# Fitting a helical minibinder to bacterial 8-oxo-dGTP diphosphatase

On one side of bacterial 8-oxo-dGTP diphosphatase, a beta strand offers backbone hydrogen-bonding groups amid hydrophobic side chains, with a helix and charged residues nearby. This is the surface our 84-residue minibinder covers.

Target sequence: MKRKGCSIIFINDDHQVLLFLRDNIPTIPFPNMWDVPGGHVEPDETPERCIVREMQEEMELELKEFSLFSVMEFPDRIEYTFWKKSNLDIEQITLHEGQCLKWFDRNEIEKMELAMGFNEILDAFFSEAPFIDDTTIR

Starting binder: DEERRRRFYKLKIKTLFLFAEETAAETGREDTPEFRDEMISEYVDQVLSAGVNLDLDKLVEYADDPEKKKALAAFVKKYRAENQ

Predicted structure:
Amino acid sequence: MKRKGCSIIFINDDHQVLLFLRDNIPTIPFPNMWDVPGGHVEPDETPERCIVREMQEEMELELKEFSLFSVMEFPDRIEYTFWKKSNLDIEQITLHEGQCLKWFDRNEIEKMELAMGFNEILDAFFSEAPFIDDTTIR
Amino acid sequence: DEERRRRFYKLKIKTLFLFAEETAAETGREDTPEFRDEMISEYVDQVLSAGVNLDLDKLVEYADDPEKKKALAAFVKKYRAENQ
Repeated sequence: MKRKGCSIIFINDDHQVLLFLRDNIPTIPFPNMWDVPGGHVEPDETPERCIVREMQEEMELELKEFSLFSVMEFPDRIEYTFWKKSNLDIEQITLHEGQCLKWFDRNEIEKMELAMGFNEILDAFFSEAPFIDDTTIR
Repeated sequence: DEERRRRFYKLKIKTLFLFAEETAAETGREDTPEFRDEMISEYVDQVLSAGVNLDLDKLVEYADDPEKKKALAAFVKKYRAENQ
């Protein structure tokens, strides 16, 4: 069985998503790359419990009222990506892992290479516009 | 547009079945049609509660796999009856 990952897309009123800059340590995967907050699902842990635990551990953030966006299979893992509309004030967040937090809009992300294959997930997220007024052709 | 709508529903179909399958494996629960429908219902509820405009008939329409299409058709009928 492949390992499981959990991640969360925070989307703010300006249509930006929250990313963190991974530590610049040569021995970790994707050092010094922008990544979506999350972590590894532990044994006997659900992905929902995982993202709650990771947000508390990494950012001292009590995560509530979030939704599952997607479950995607990668060569290395099955990734459960959650999402939540939130206007987090990153200056008030205590970050315990990674170098810093930053809000990015779609245009910025399209020019970036994200860690862990998150370009595919975020491209899908922005294309599905659950946070944009109804632009779909009915 | 049509292409965007197709991608949206195909992702939702893939997600709801993979969610159910992985939850069964994770919890040691038997992956029965009843358990699968419970998990699909949970996912659909989350999507609708988040304000996403999900058309249940389109889930059936865009399901390419005949077995998944049949399962979704049965699910949608039951879901609508329970959420009247």

Every structure and every effect on binding here is computed rather than measured. Each round mutates the parent, the best design so far.

## 1. What do L11H, E22M and F75L do?

In the binder's first helix, Leu11 rests against target Phe69, and Glu22 against target Ile78. Binder Phe75 makes no lasting contact.

Prediction: The combination is strongly disfavored by the calculation, with no reliable binding mode. Polar histidine may suit Phe69 poorly, though any of the three could contribute.

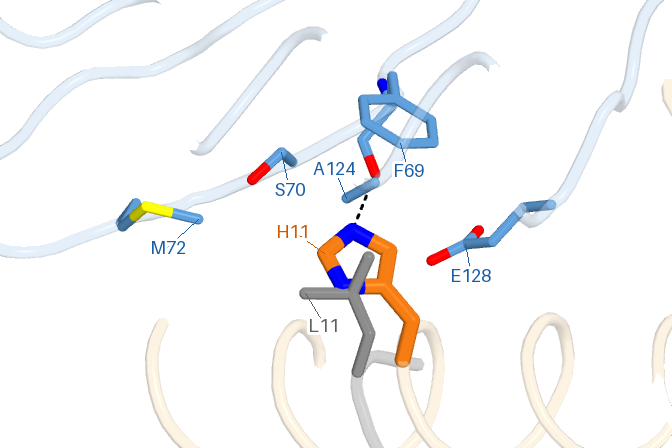
L11H near target Phe69 and Met72, with the old side chain gray, the new one orange and target residues blue. Each close-up shows one of several predicted models, with close polar atoms joined by dashes; the text follows the consensus of the predictions, so the two can differ.

## 2. How do L11Y and Y43P fare?

Leu11 meets target Phe69. Tyr43, in the binder's second helix, touches target Leu68 and hydrogen-bonds to Phe69's backbone.

Prediction: The pair is computed to be very unfavorable and has no dependable placement. Proline removes the hydroxyl and may distort the helix, while tyrosine may crowd position 11.

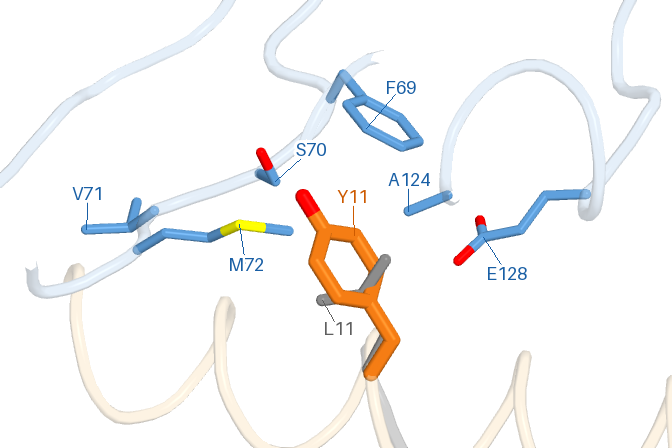
L11Y beside target Phe69, Met72 and Ala124.

## 3. What about L11Q, K12A and Y79W?

Leu11 contacts target Phe69, while Lys12 bonds to that residue's backbone and pairs with target Glu128. Binder Tyr79 lies outside the interface.

Prediction: The calculation strongly disfavors this set, leaving the complex uncertain. Losing a hydrophobic contact and lysine's polar links together plausibly explains it.

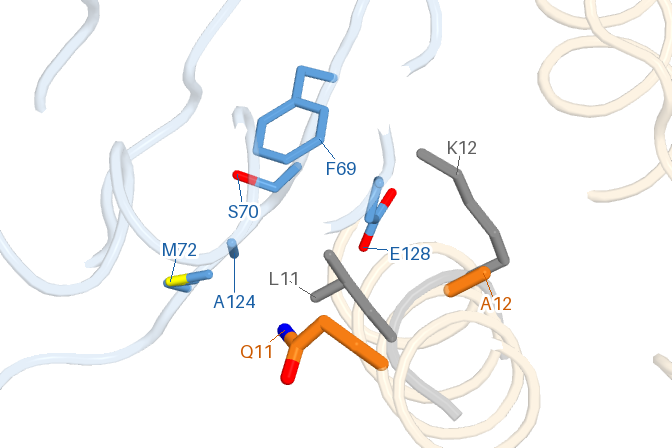
L11Q and K12A near target Phe69 and Glu128.

## 4. What follows from R4Y, K12L and Q46M?

Arg4, Lys12 and Gln46 hydrogen-bond to the target backbone at Ser127, Phe69 and Leu68, respectively.

Prediction: These mutations are computed to be highly unfavorable, and no clear docking emerges. Leucine and methionine side chains cannot donate hydrogen bonds, which probably loosens the hold on the strand.

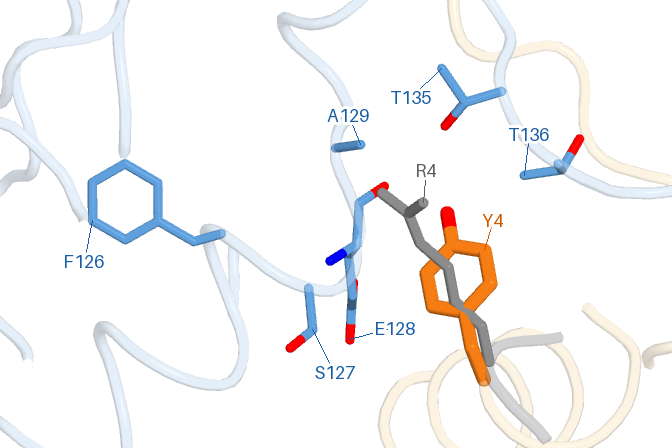
R4Y near target Ser127 and Glu128.

## 5. How do F8K, L18I and E26L compare?

Phe8 lies against target Glu128 and Leu18 against target Val71, while Glu26 forms a salt bridge with target Lys4.

Prediction: The trio is disfavored by the calculation, and its placement is unreliable. Leucine cannot keep the salt bridge, one possible cost among several.

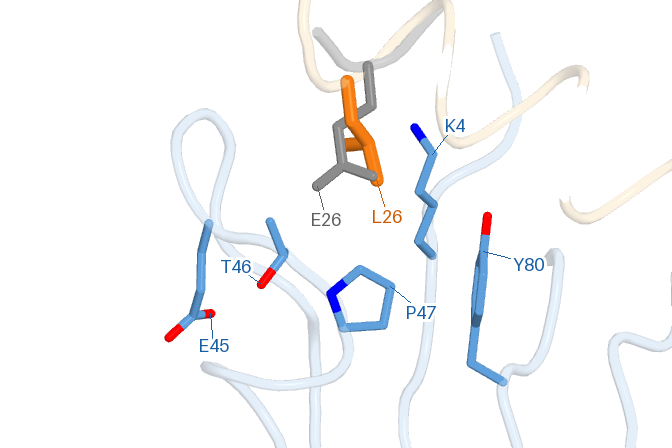
E26L near target Lys4 and Tyr80.

## 6. What do R4V, I40Q and D45N change?

Arg4 touches target Ser127 and bonds to its backbone. Ile40 and Asp45, in the binder's second helix, have no regular target partners.

Prediction: This set is computed to be strongly favorable and becomes the parent. Val4 only grazes the target, and Gln40 and Asn45 stay uninvolved. However, binder Arg7 now reaches target Asp123 and Ser127, and binder Glu22 pairs with target Lys4. The smaller valine may make room for Arg7, but its contribution is not isolated.

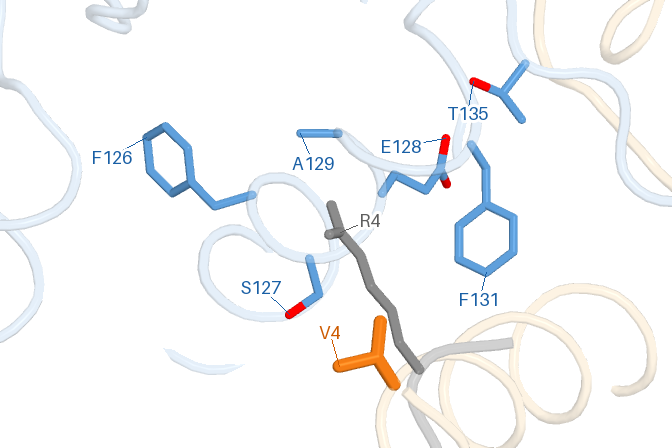
R4V near target Ser127 and Phe131.

## 7. What happens with V4R, T15S and E26S?

Val4 brushes target Ser127, Thr15 sits against target Ser70 and Val71, bonding to the latter's backbone, and Glu26 pairs with target Lys4.

Prediction: The calculation disfavors the change. Arg4 regains its backbone bond and Ser15 keeps threonine's contacts, but Ser26 offers target Lys4 only a hydrogen bond. Salt bridges from binder Lys12 and Glu22 also vanish, so weaker charge pairing may contribute.

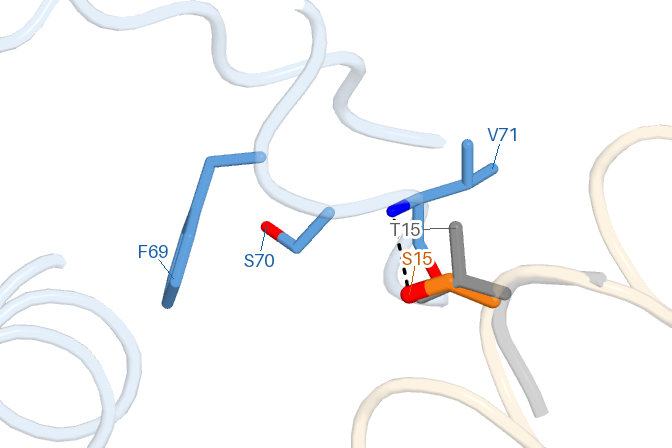
T15S beside target Ser70 and Val71.

## 8. Where do A50D, N53K and D55L lead?

Ala50 touches target Trp83. In the following binder loop, Asn53 bonds to the backbone of target Phe131, while Asp55 has no steady partner.

Prediction: The result is computed to be very unfavorable, without a convincing complex. Placing a carboxylate against tryptophan may be costly, as may losing asparagine's side-chain bond.

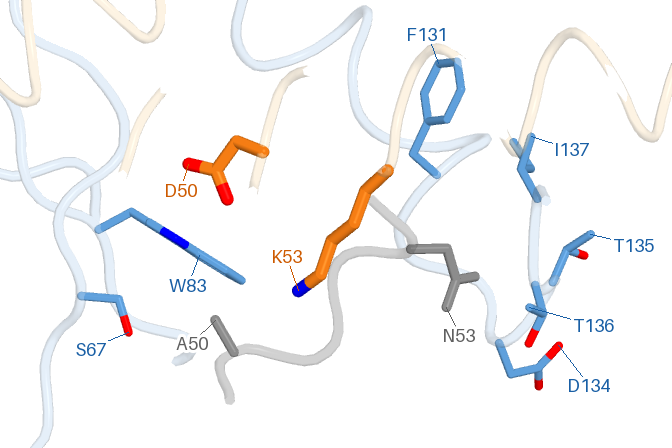
N53K and A50D near target Phe131 and Trp83.

## 9. What about R5K, T23S, Y43F and D55Y?

Arg5 contacts target Phe131, Thr23 skims target Tyr80, and Tyr43 bonds to target Phe69's backbone. Binder Asp55 makes no lasting contact.

Prediction: Strongly disfavored by the calculation, this variant has no reliable placement. Phenylalanine lacks the hydroxyl behind Tyr43's bond, a plausible but unproven cause.

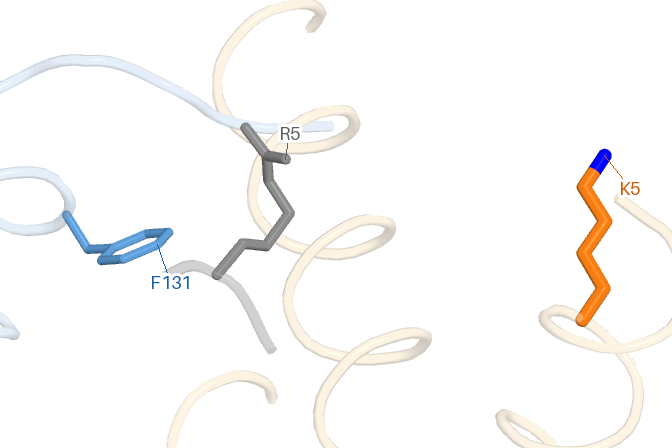
R5K beside target Phe131.

## 10. How do Y9V, L11H and Q46V fare?

Tyr9 grazes target Phe131, Leu11 nestles among target Phe69, Ser70 and Met72, and Gln46 bonds to target Leu68's backbone.

Prediction: The set is computed to be highly unfavorable, with uncertain docking. Histidine at position 11 again accompanies a large loss, suggesting a need for nonpolar packing there.

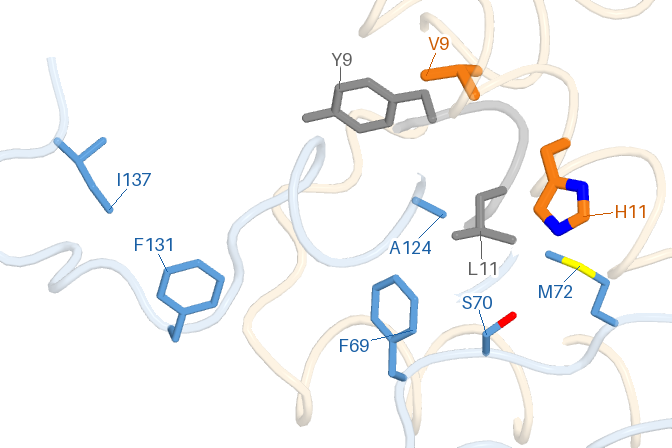
L11H and Y9V near target Phe69, Met72 and Phe131.

## 11. What comes of F19L, E26D, D31Y and A50S?

Phe19 covers target Leu68 and Val71, Glu26 pairs with target Lys4, and Ala50 meets target Trp83. Binder Asp31 occupies a loop outside the interface.

Prediction: The calculation favors these four, and they carry forward. Leu19 and Asp26 preserve the old contacts, Ser50 touches only lightly, and Tyr31 stays uninvolved. Binder Leu11 gains target Ala124 and binder Leu18 gains target Glu73, although two polar links elsewhere disappear. A smaller residue 19 may let the helix settle closer.

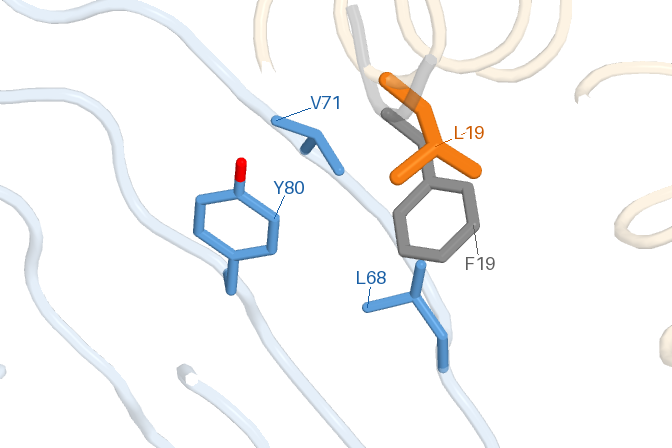
F19L near target Leu68, Val71 and Tyr80.

## 12. What do V4R, Q46W, V52I and E67D do?

Val4 touches target Ser127, Gln46 bonds to target Leu68's backbone, and Val52 meets target Glu128. Binder Glu67 has no regular contact.

Prediction: Together they are computed to be unfavorable. Ile52 reaches target Trp83 and Ala129, while Trp46 keeps the packing but loses the bond. Arg4 pairs with target Glu110 yet approaches target Arg106. That repulsion and the missing bond may outweigh the gains.

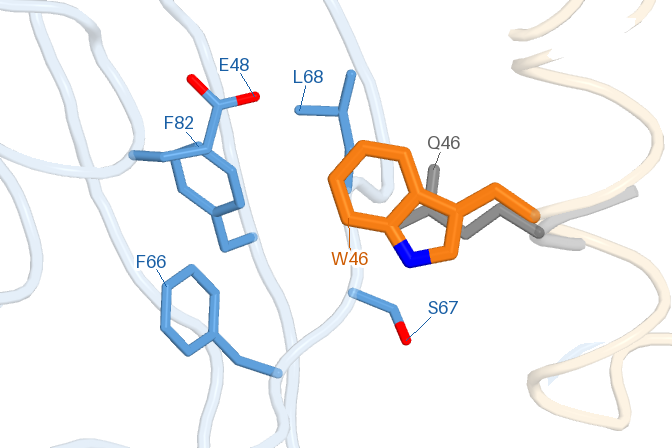
Q46W beside target Ser67 and Leu68.

## 13. How do F8S and E22N compare?

Phe8 leans on target Glu128, and Glu22 on target Ile78.

Prediction: The pair is disfavored by the calculation. Both shorter side chains scarcely reach their partners, and binder Leu11 and Leu18 lose their recent gains. Reduced packing is the likely reason.

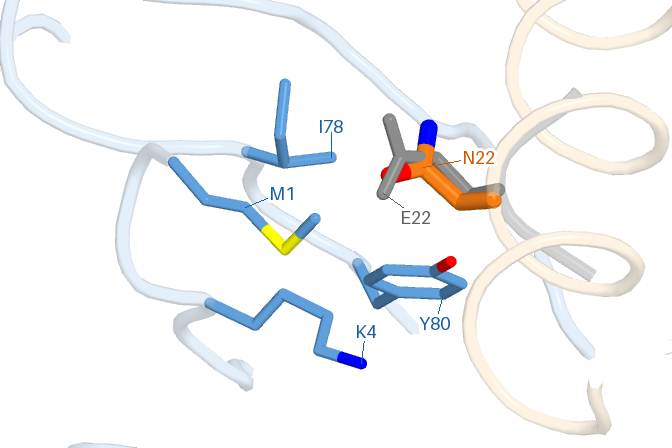
E22N near target Ile78 and Tyr80.

## 14. What happens with F8Q, L18D, L19I and S50D?

Phe8 meets target Glu128, Leu18 spans target Val71 to Glu73, Leu19 covers target Leu68 and Val71, and Ser50 brushes target Trp83.

Prediction: The calculation heavily disfavors this set and finds no trustworthy arrangement. Asp18 would put charge on a hydrophobic patch beside target Glu73, one likely penalty.

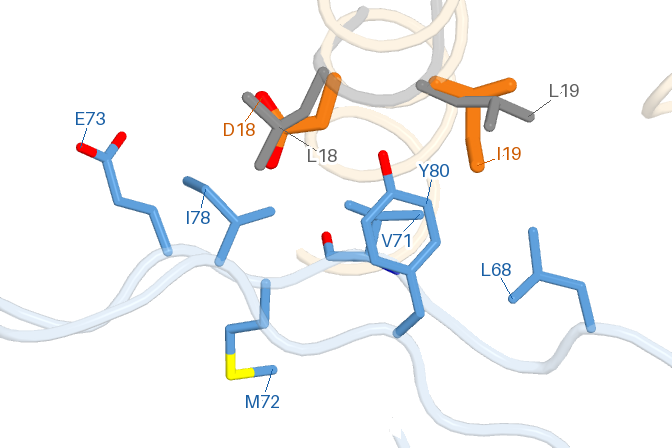
L18D and L19I near target Leu68, Val71 and Glu73.

## 15. What do D26Q and Q46D change?

Asp26 forms a salt bridge with target Lys4. Gln46 lies along target Ser67 and Leu68, bonding to the latter's backbone.

Prediction: The exchange is computed to be unfavorable. Gln26 merely skims target Lys4, and Asp46 loses steady contact. Position 26 seems to need its charge, position 46 its hydrogen-bond donor, or both.

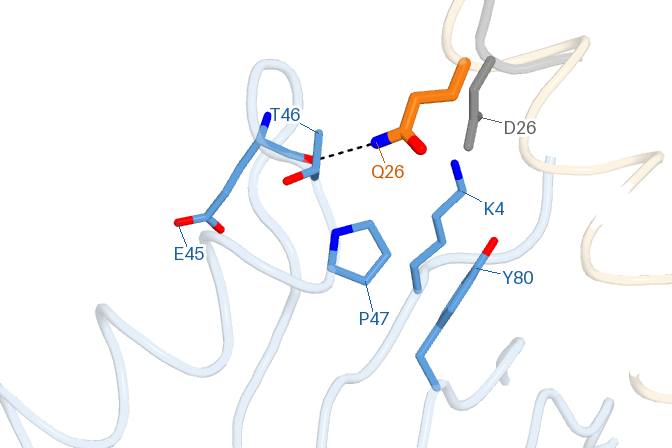
D26Q near target Lys4 and Glu45.

## 16. Where do F8I, L18Y, D26Y and Y43T lead?

Phe8 touches target Glu128, Leu18 covers target Val71 to Glu73, Asp26 pairs with target Lys4, and Tyr43 bonds to target Phe69's backbone.

Prediction: This variant is strongly disfavored by the calculation, its position unresolved. The salt bridge cannot survive, and threonine is probably too short to replace Tyr43.

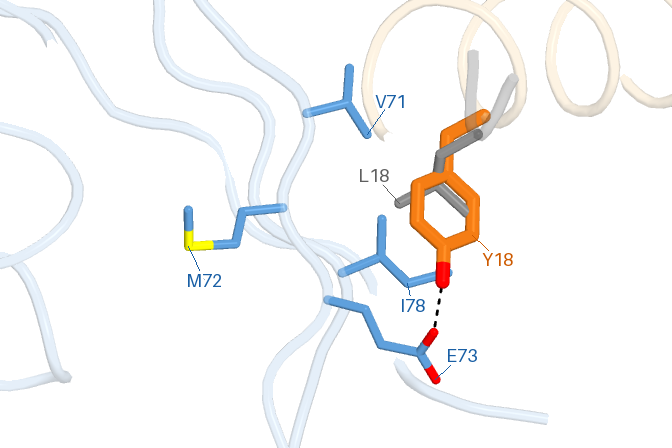
L18Y near target Val71, Glu73 and Ile78.

## 17. What follows from E22M and F75L?

Glu22 rests on target Ile78. Phe75, in the binder's fourth helix, has no lasting target contact.

Prediction: The pair is computed to be favorable and joins the parent. Met22 touches target Met1, Lys4 and Ile78, while Leu75 remains outside the interface. Methionine's flexible, nonpolar chain probably fills this patch better. Both mutations also appear in round 1, on a different parent, further implicating L11H there.

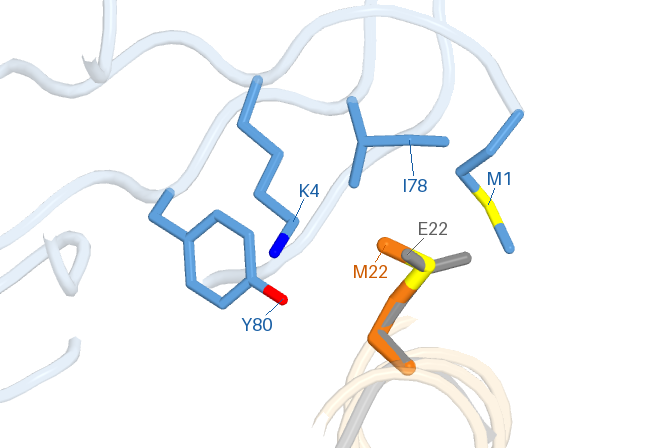
E22M near target Met1, Lys4 and Ile78.

## 18. How do T15H and V52L fare?

Thr15 fits against target Ser70 and Val71, bonding to the latter's backbone. Val52 touches target Ala129.

Prediction: The calculation strongly disfavors the pair. His15 bonds to the backbone of target Val71 and Glu73, and Leu52 adds target Phe69 and Trp83. But the binder shifts, and its Leu11 loses target Phe69 and Ala124. The larger residues appear to gain contacts at the expense of more valuable ones.

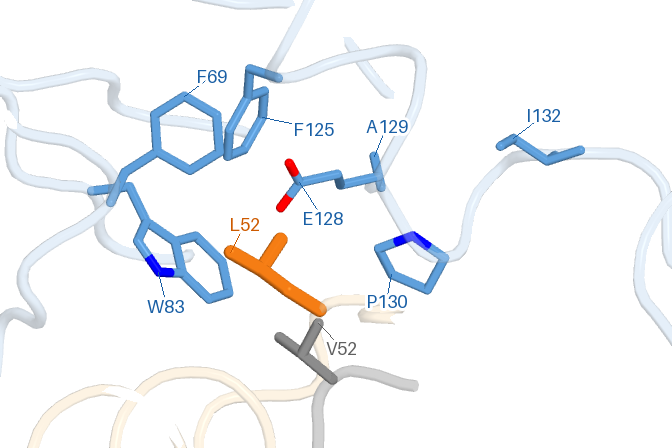
V52L near target Phe69, Trp83 and Ala129.

## The resulting design

The best design comes from round 17 and is computed to be far more favorable than the start. It carries R4V, F19L, E22M, E26D, D31Y, I40Q, D45N, A50S and F75L.

Final binder: DEEVRRRFYKLKIKTLFLLAEMTAADTGREYTPEFRDEMQSEYVNQVLSSGVNLDLDKLVEYADDPEKKKALAALVKKYRAENQ

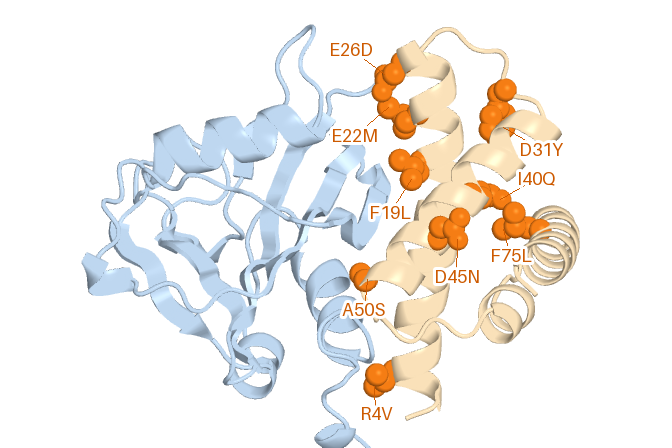
The final complex, with the target pale blue, the binder pale orange and side chains that differ from the start as orange spheres.

## What this target wants

The predictions favor a helix with a nonpolar face along the target strand from Leu68 to Glu73. Binder Phe8, Leu11, Leu18 and Leu19 supply that face, and Met22 extends it over target Ile78. Binder Lys12, compact Thr15 and Tyr43 hydrogen-bond to the strand's backbone. Keeping binder Gln46 also looks preferable, although its bond is absent from the final model.

Around this core, the models favor complementary charges: an acid at binder position 26 for target Lys4, with binder Arg5, Arg7 and Lys14 facing target Glu128, Asp123 and Glu120.

Disfavored designs replace Leu11, remove backbone-bonding groups, neutralize position 26, put aspartate at 18 or 50, shorten 8 and 22, or enlarge 15 and 52. Because the mutations come in groups, each of these preferences remains an inference.